# Designing a minibinder for UPF0235 protein EKK47_02065

An arginine on a loop, ringed by the starting binder's acidic and aromatic side chains, is the landmark of this site on UPF0235 protein EKK47_02065 from Burkholderiales.

Target sequence: MRIEGRGSNQRVVLDVSVSPNAKKTELVGWHDGALRVRLAAPPVDGAANEALRKWLAKEIGLSQGQVELIRGASSRRKQWALAVDAPQVEAWLRRQPILQN

Starting minibinder, 69 residues: SETFEERFRRHFERIARESGGRLSPEEVFFRAWFLADDEMPEDEPDDERADWAMARRMLEEYLRRRAAQ

Computed backbone of the complex, before any changes:
């Protein structure tokens, strides 16, 4: 997780590694500074990126307009910018049992 | 060096064999996928759609073999 900008222009950047072929989208781990998500949408015609945007928004409690794909539209490794204060993202991370240990 | 396909196949076959059926096919898939991704050289081309198409065919083949046993 990386913090960019200050004050009302602050955003959080998350590195996300994506695996397709899931029945349900879920966080499955963390490795090398990236969240590992298996995704219930194929990487076809933007479906995977849209599903991940919606999932991040719902998980963290954001509108979809607050979630922006900034790198990796065609890549297994993606960077997402969240227009939200870092403590809100950190609280979400602390609630994830798979990330604790 | 190995391609993503070669690494995914190697890990997929190993995990499927070692798990002895205890892991769901979906879990074998994502474990092999992330291991193959972890071993990626910096200069390897990254094409999510092509990698998924390859990996899906391999999973389908595995499921067919498992159903025949």
């Amino acid at each position: 997780m990386r913090i960019e900008g200050r004050g009302s222009n602050q955003r959080v950047v998350l590195d996300v590694s994506v695996s397709p072929n899931a029945k349900k989208t879920e966080l499955v781990g963390w490795h090398d500074g990236a969240l590992r998500v298996r995704l219930a949408a194929p990487p076809v015609d933007g479906a995977a990126n849209e599903a991940l945007r919606k999932w991040l928004a719902k998980e963290i409690g954001l509108s979809q307009g607050q979630v922006e794909l900034i790198r990796g539209a065609s890549s297994r490794r993606k960077q997402w910018a969240l227009a939200v204060d870092a403590p809100q993202v950190e609280a979400w991370l602390r609630r994830q049992p798979i990330l604790q240990n | 060096s190995e391609t993503f396909e070669e690494r995914f196949r190697r890990h997929f076959e190993r995990i499927a064999r070692e798990s002895g059926g205890r892991l769901s096919p979906e879990e074998v898939f994502f474990r092999a996928w992330f291991l193959a991704d972890d071993e990626m050289p910096e200069d390897e081309p990254d094409d999510e759609r092509a990698d998924w198409a390859m990996a899906r065919r391999m999973l389908e083949e595995y499921l067919r073999r498992r159903a025949a046993q």

Every structure and outcome here is a computer's prediction, and none is a laboratory measurement. Each mutant is made from, and compared with, the best binder so far, called the incumbent. Mutations always belong to the binder.

## Asp37→Asn

Problem: Asp37, in helix 2, forms salt bridges with target Arg76, the landmark, and Arg77. Can the Asp37→Asn mutant out-bind the starting design?

Solution: No, it is predicted to fall far short. No reliable pose emerges. Asparagine is similar in size but neutral, so this arrangement of the interface probably depends on the charge.

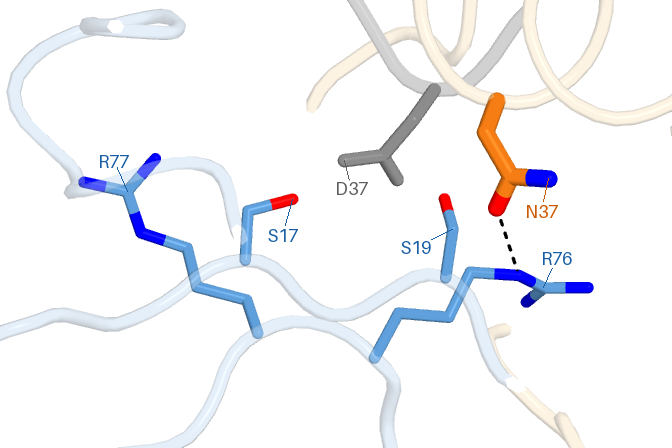
Asp37→Asn, with the old side chain gray, the new one orange, and target Ser17, Ser19, Arg76 and Arg77 blue. Here and below, any dashes link polar atoms that lie close in one sampled model; the description keeps to bonds found in a majority of the models.

## Glu27→Gln

Problem: Glu27, in helix 2, only grazes target Arg38. What is the consequence of Glu27→Gln for binding?

Solution: Predicted binding is greatly reduced. The binder's placement becomes uncertain. So faint a contact does not explain this, though longer-range attraction to the arginine may matter.

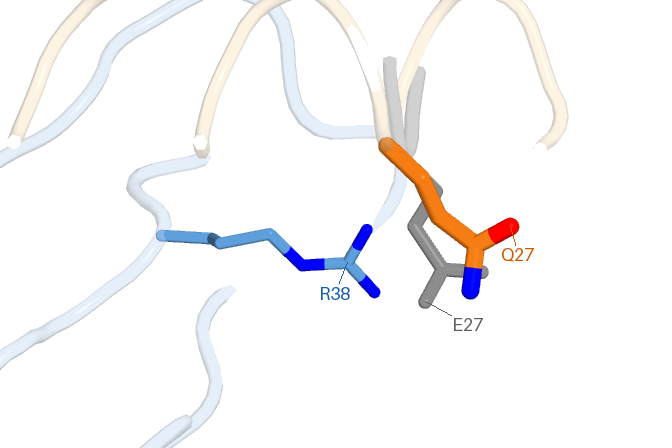
Glu27→Gln beside target Arg38.

## Phe4→Leu, Phe29→Leu and Asp47→Gln

Problem: Phe4 in helix 1 rests on target Arg76, Phe29 in helix 2 lies against target Pro20 and Asn21, and loop residue Asp47 brushes target Ser74. What is the net effect of these mutations?

Solution: A large net loss in predicted binding. The complex has no convincing geometry. Losing aromatic surface may be responsible, but the mutations cannot be judged separately.

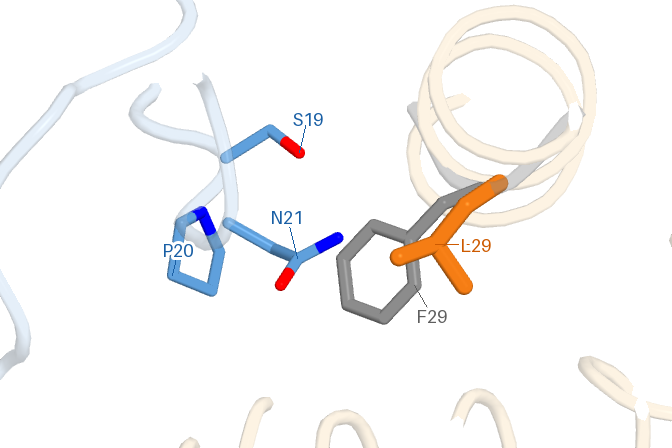
Phe29→Leu, overlaid on the earlier pose, with target Ser19, Pro20 and Asn21.

## Phe30→Ala

Problem: Phe30, in helix 2, sits against target Val28 and Arg38. Does Phe30→Ala improve affinity?

Solution: No, predicted affinity drops sharply. The binder finds no dependable position, presumably because a methyl group cannot cover the surface that the ring does.

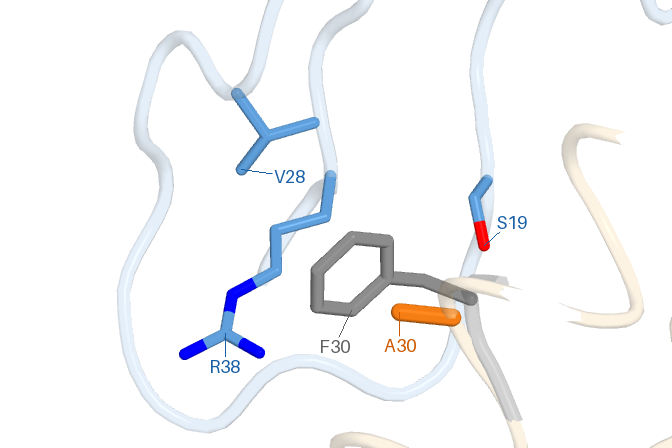
Phe30→Ala, overlaid on the earlier pose, with target Ser19, Val28 and Arg38.

## Met40→Pro

Problem: Met40, in the loop after helix 2, leans on target Arg77. Could Met40→Pro boost binding?

Solution: Yes, it is predicted to, and this mutant becomes the incumbent. Pro40 only skims target Arg76. Binder Phe34 gains a backbone hydrogen bond to target Arg36, Asp38 trades its salt bridge with target Arg36 for a hydrogen bond to target His31, and Asp37 loses its bridge to target Arg77. Proline restricts the backbone, so it may help by shaping the loop.

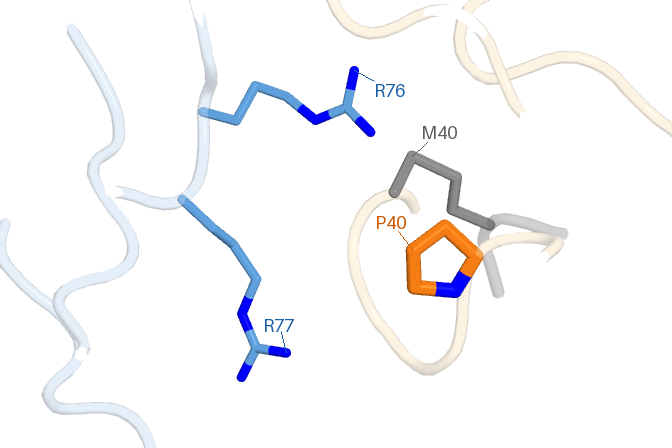
Met40→Pro with target Arg76 and Arg77.

## Phe30→Ala, Asp37→Asn and Trp52→Tyr

Problem: Phe30 now touches target Ser19, Asn21, Ala22 and Arg38, and Asp37 bonds to target Ser17 and Arg76. Trp52, in helix 3, covers target Pro20, Pro42, Pro43 and Val44. Can this triple mutant out-bind the incumbent?

Solution: No, its predicted binding is far weaker. No clear pose forms. The mutations at 30 and 37 each harm the starting design alone, so this says little about Tyr52.

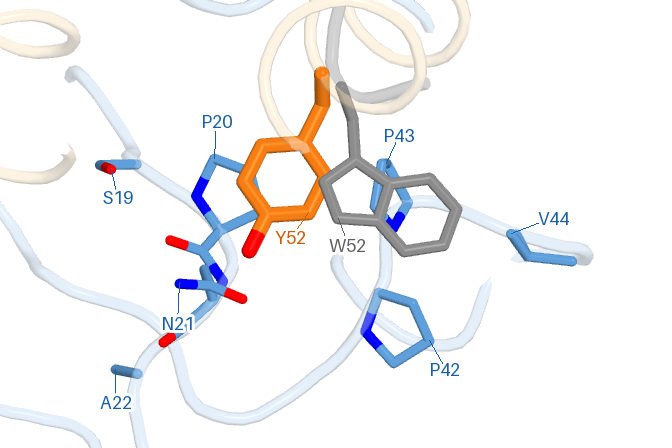
Trp52→Tyr, overlaid on the earlier pose, with target residues including Pro20, Pro42, Pro43 and Val44.

## Asp37→His

Problem: Asp37 has a hydrogen bond to target Ser17 and a salt bridge to target Arg76. What does Asp37→His mean for binding?

Solution: Much reduced binding is expected. The mutant cannot be placed reliably. Histidine is bulkier and lacks the negative charge, which probably suits this spot beside the arginine poorly.

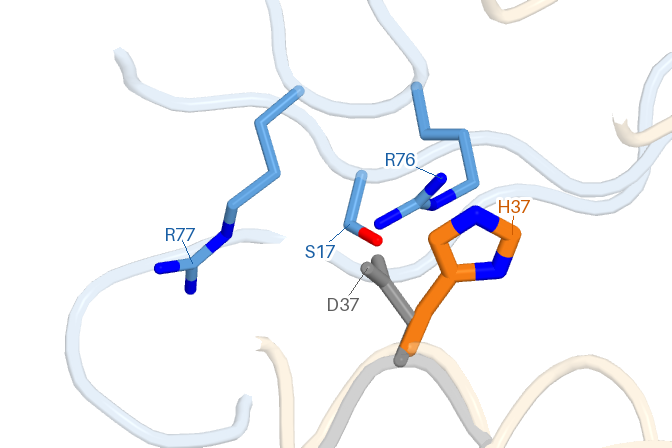
Asp37→His, overlaid on the earlier pose, with target Ser17, Arg76 and Arg77.

## Phe34→Gln, Asp37→Asn and Asp38→Glu

Problem: Along helix 2, Phe34 contacts target Val18, Ser19, Val28 and Arg36, Asp37 pairs with target Arg76, and Asp38 bonds to target His31. What is the net effect of changing them together?

Solution: A heavy loss in modelled binding. The binder shifts. Asn37 hydrogen-bonds to target Arg36 and Arg76, but Gln34 hardly reaches target Ala22, and Glu38 only grazes target Arg36. Lost nonpolar packing is one plausible cause.

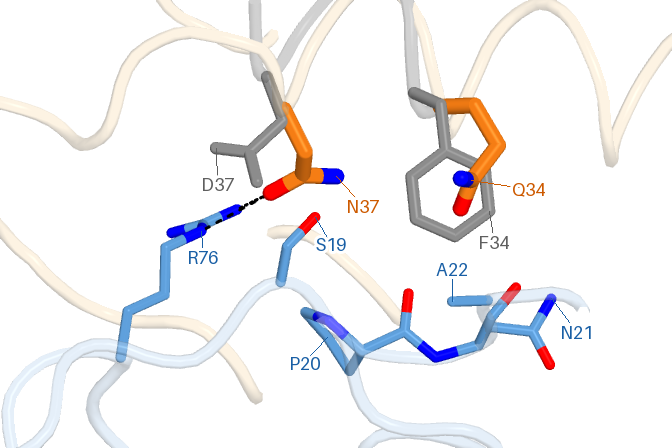
Phe34→Gln and Asp37→Asn, with the old binder overlaid on the new pose, near target Ser19 to Ala22 and Arg76.

## Arg65→Ala

Problem: Arg65, in helix 3, makes no lasting contact with the target. Does Arg65→Ala improve affinity?

Solution: No, predicted affinity is about steady, and the incumbent stays. Alanine makes no lasting contact either, which likely explains the tie.

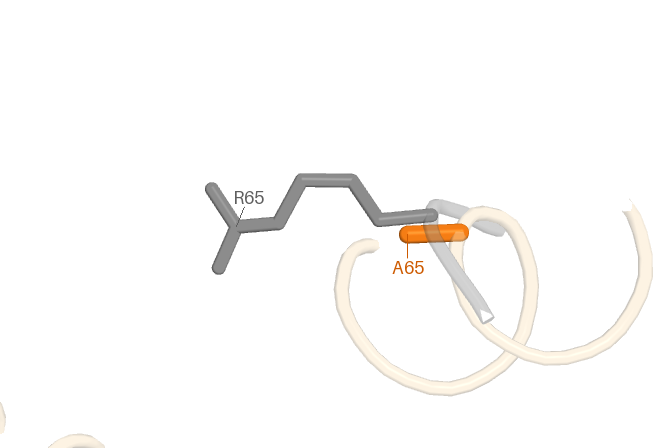
Arg65→Ala, with no target residue near enough to draw.

## Phe34→Gln

Problem: Phe34 lies across the patch around target Val18 and Val28. Could Phe34→Gln alone boost binding?

Solution: No, it is predicted to reduce binding. The pose shifts, Gln34 merely brushes target Arg38, and binder Phe4 leaves target Arg76. A polar amide seems a poor substitute for a ring against valines.

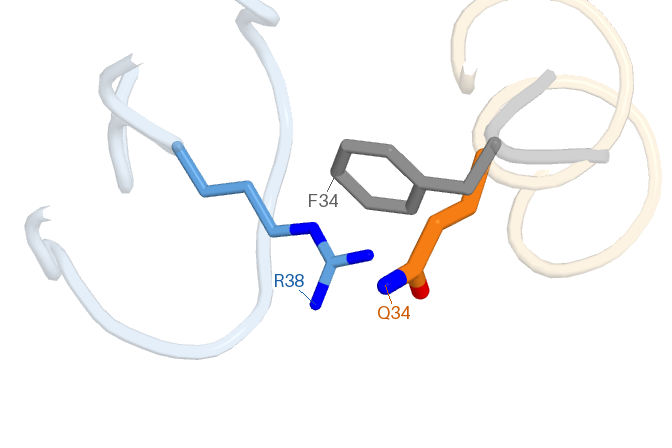
Phe34→Gln, with the old binder overlaid on the new pose, near target Arg38.

## Phe4→Thr, Asp38→Glu and Asp51→Glu

Problem: Phe4 rests on target Arg76, Asp51 in helix 3 forms a salt bridge with it, and Asp38 bonds to target His31. Can this mutant out-bind the incumbent?

Solution: No, it falls far short in the prediction. Its pose is unresolved. The acids keep their charge, so their extra length or the missing ring could be at fault.

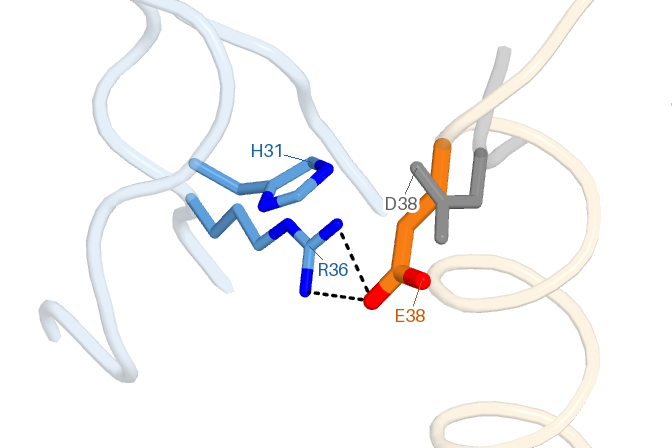
Asp38→Glu with target His31 and Arg36.

## Phe30→Lys

Problem: Phe30 meets target Ser19, Asn21, Ala22 and Arg38. What is the consequence of Phe30→Lys?

Solution: Greatly reduced binding is predicted. The binder moves, Lys30 scarcely reaches target Asn21, and binder Glu27 loses the salt bridge it makes with target Arg38 in the incumbent. Together with the alanine mutant, this suggests a need for a broad nonpolar face.

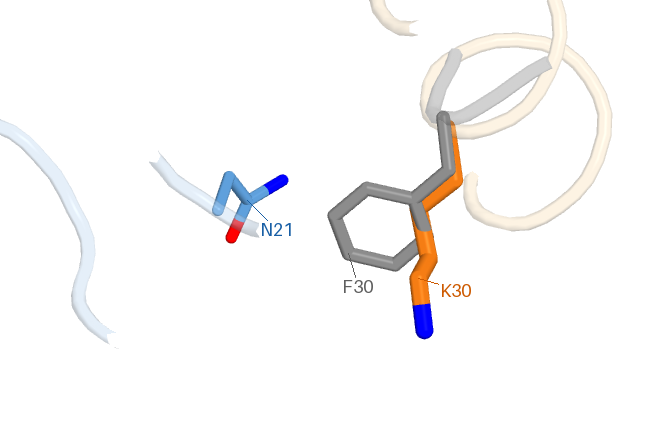
Phe30→Lys, with the old binder overlaid on the new pose, near target Asn21.

## Asp46→Tyr

Problem: Loop residue Asp46 hydrogen-bonds to target Ser75 and the backbone of target Arg76, and also pairs with that arginine's charge. What is the net effect of Asp46→Tyr?

Solution: A large loss in computed binding. Tyr46 lies against target Ser74, Ser75 and Arg76 without those bonds, and binder Glu48 loses its backbone hydrogen bond with target Ser74. Bulk apparently cannot replace a small, well-placed carboxylate.

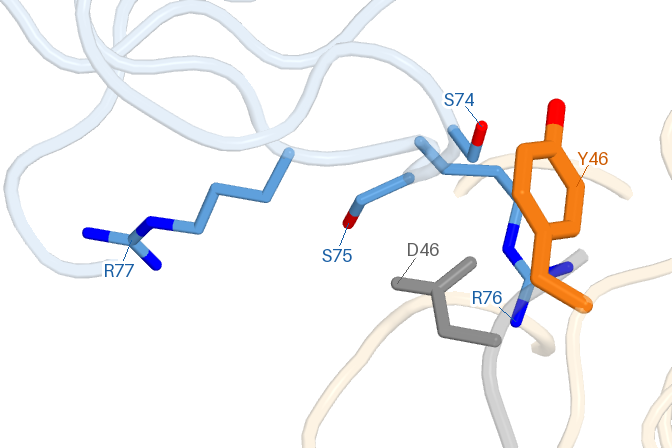
Asp46→Tyr with target Ser74, Ser75, Arg76 and Arg77.

## Glu44→Lys, Glu48→Asp and Arg49→Lys

Problem: Loop residue Glu44 pairs with target Arg76. In helix 3, Glu48 touches target Pro43 and Ser74 to Arg76 and pairs with target Lys78, while Arg49 skims target Pro43 to Asp45. Do these mutations improve affinity?

Solution: No, predicted affinity drops steeply. Lys44 puts positive charge near target Arg76, Asp48 pairs with that arginine instead of target Lys78, and Lys49 grazes target Ser74. Charge repulsion or the shorter reach of Asp48 may contribute.

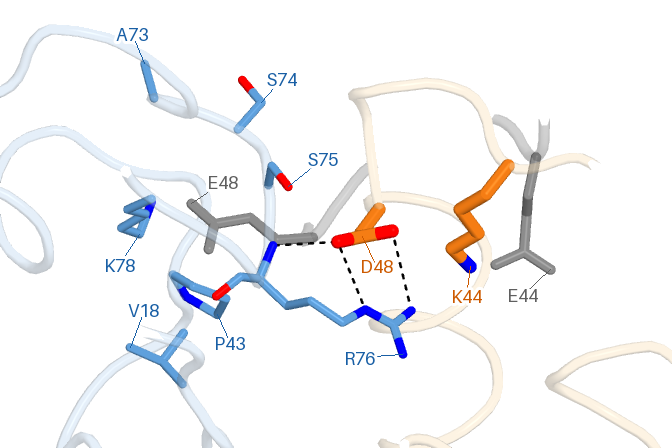
Glu48→Asp and Glu44→Lys with target residues including Pro43, Ser74, Arg76 and Lys78.

## Glu27→Tyr, Asp37→Gln and Arg49→Phe

Problem: Glu27 and Asp37 form salt bridges with target Arg38 and Arg76 respectively, and Arg49 lightly touches the loop around target Val44. Could these mutations boost binding?

Solution: No, binding is expected to weaken greatly. No trustworthy pose appears, perhaps because acids facing the target's arginines are removed.

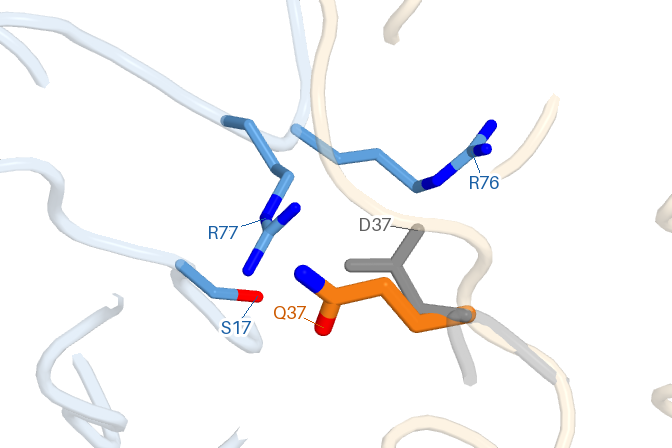
Asp37→Gln, overlaid on the earlier pose, with target Ser17, Arg76 and Arg77.

## Glu44→Lys

Problem: Glu44 forms a salt bridge with target Arg76. Can the single Glu44→Lys mutant out-bind the incumbent?

Solution: No, predicted binding roughly ties, and the incumbent stays. Lys44 has no persistent target contact, while binder Asp38 regains its bridge to target Arg36. The Glu44 bridge seems dispensable, so the earlier loss with Lys44 probably involves Glu48→Asp or Arg49→Lys.

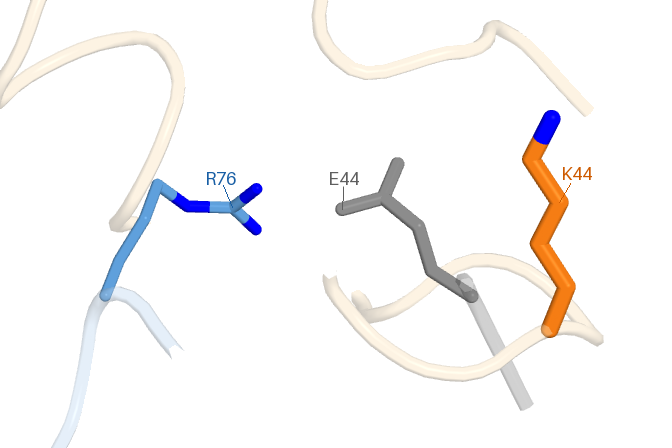
Glu44→Lys with target Arg76.

## Phe4→Ala

Problem: Phe4 lies against target Arg76. What does Phe4→Ala do to binding?

Solution: Modelled binding is much reduced. The binder has no well-defined placement. Every mutant lacking this ring fares badly, suggesting that it supports the arginine or the binder's own fold.

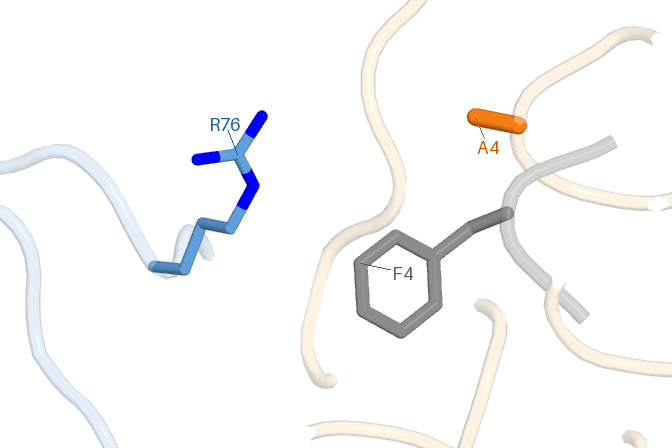
Phe4→Ala with target Arg76.

## Asp37→Asn, Glu48→Trp and Arg49→Glu

Problem: Asp37 pairs with target Arg76, Glu48 pairs with target Lys78, and Arg49 brushes target Pro43 to Asp45. What is the net effect of these mutations?

Solution: A net gain in predicted binding, making this the incumbent. In a shifted pose, Trp48 nestles among target Val18, Pro20, Pro43, Ala48, Ser74, Arg76 and Lys78, keeping the backbone bond with Ser74. Glu49 hydrogen-bonds to the backbone of target Asp45. Asn37 hydrogen-bonds to target Arg76 and, through its backbone, to target Arg36.

Filling a largely nonpolar hollow with tryptophan may outweigh the lost salt bridges, but no mutant isolates it. Asp37→Asn is very costly alone in the starting design, so its effect appears to depend on context.

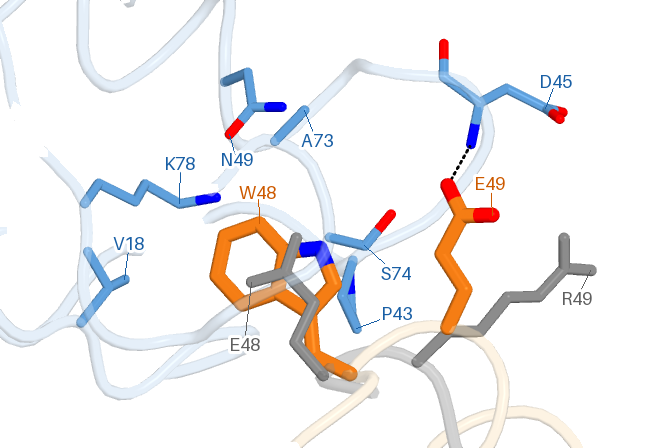
Glu48→Trp and Arg49→Glu with target residues including Val18, Pro43, Asp45, Ser74 and Lys78.

## What this target wants

The best design overall carries Asp37→Asn, Met40→Pro, Glu48→Trp and Arg49→Glu. It is predicted to bind far better than the start, with a confidently modelled interface.

Final sequence: SETFEERFRRHFERIARESGGRLSPEEVFFRAWFLANDEPPEDEPDDWEADWAMARRMLEEYLRRRAAQ

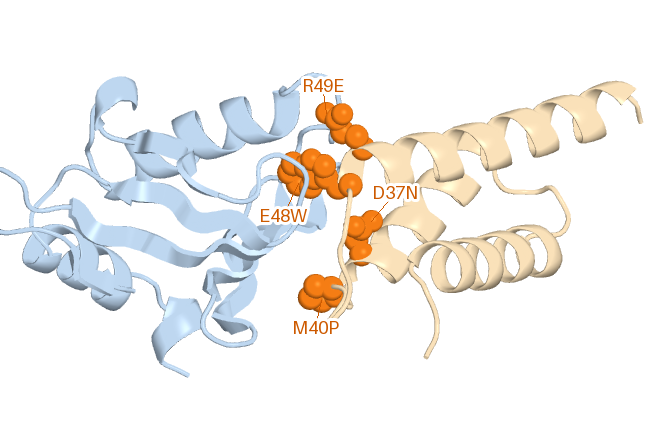
The final complex, with the target pale blue, the binder pale orange and side chains that differ from the start as orange spheres.

The predictions favor a binder that surrounds target Arg76 with an aromatic ring at position 4 and short acids at 46 and 51, although 51 is never tested alone. Position 37 favors aspartate in the original pose and accepts asparagine alongside Trp48 and Glu49. Proline suits the loop at 40.

They also favor broad aromatic surfaces. Binder Trp33, Trp48 and Trp52 gather around target Pro20, Pro42 and Pro43, though their separate contributions are untested. Binder Phe30 ends up against target Ala22 and Lys23, and Phe34 against target Arg38.

The predictions argue against small or polar replacements at binder positions 4, 30 and 34, tyrosine at 46, and neutralizing Glu27 or Asp37 in isolation. Positions 44 and 65 tolerate the changes tried but gain nothing from them.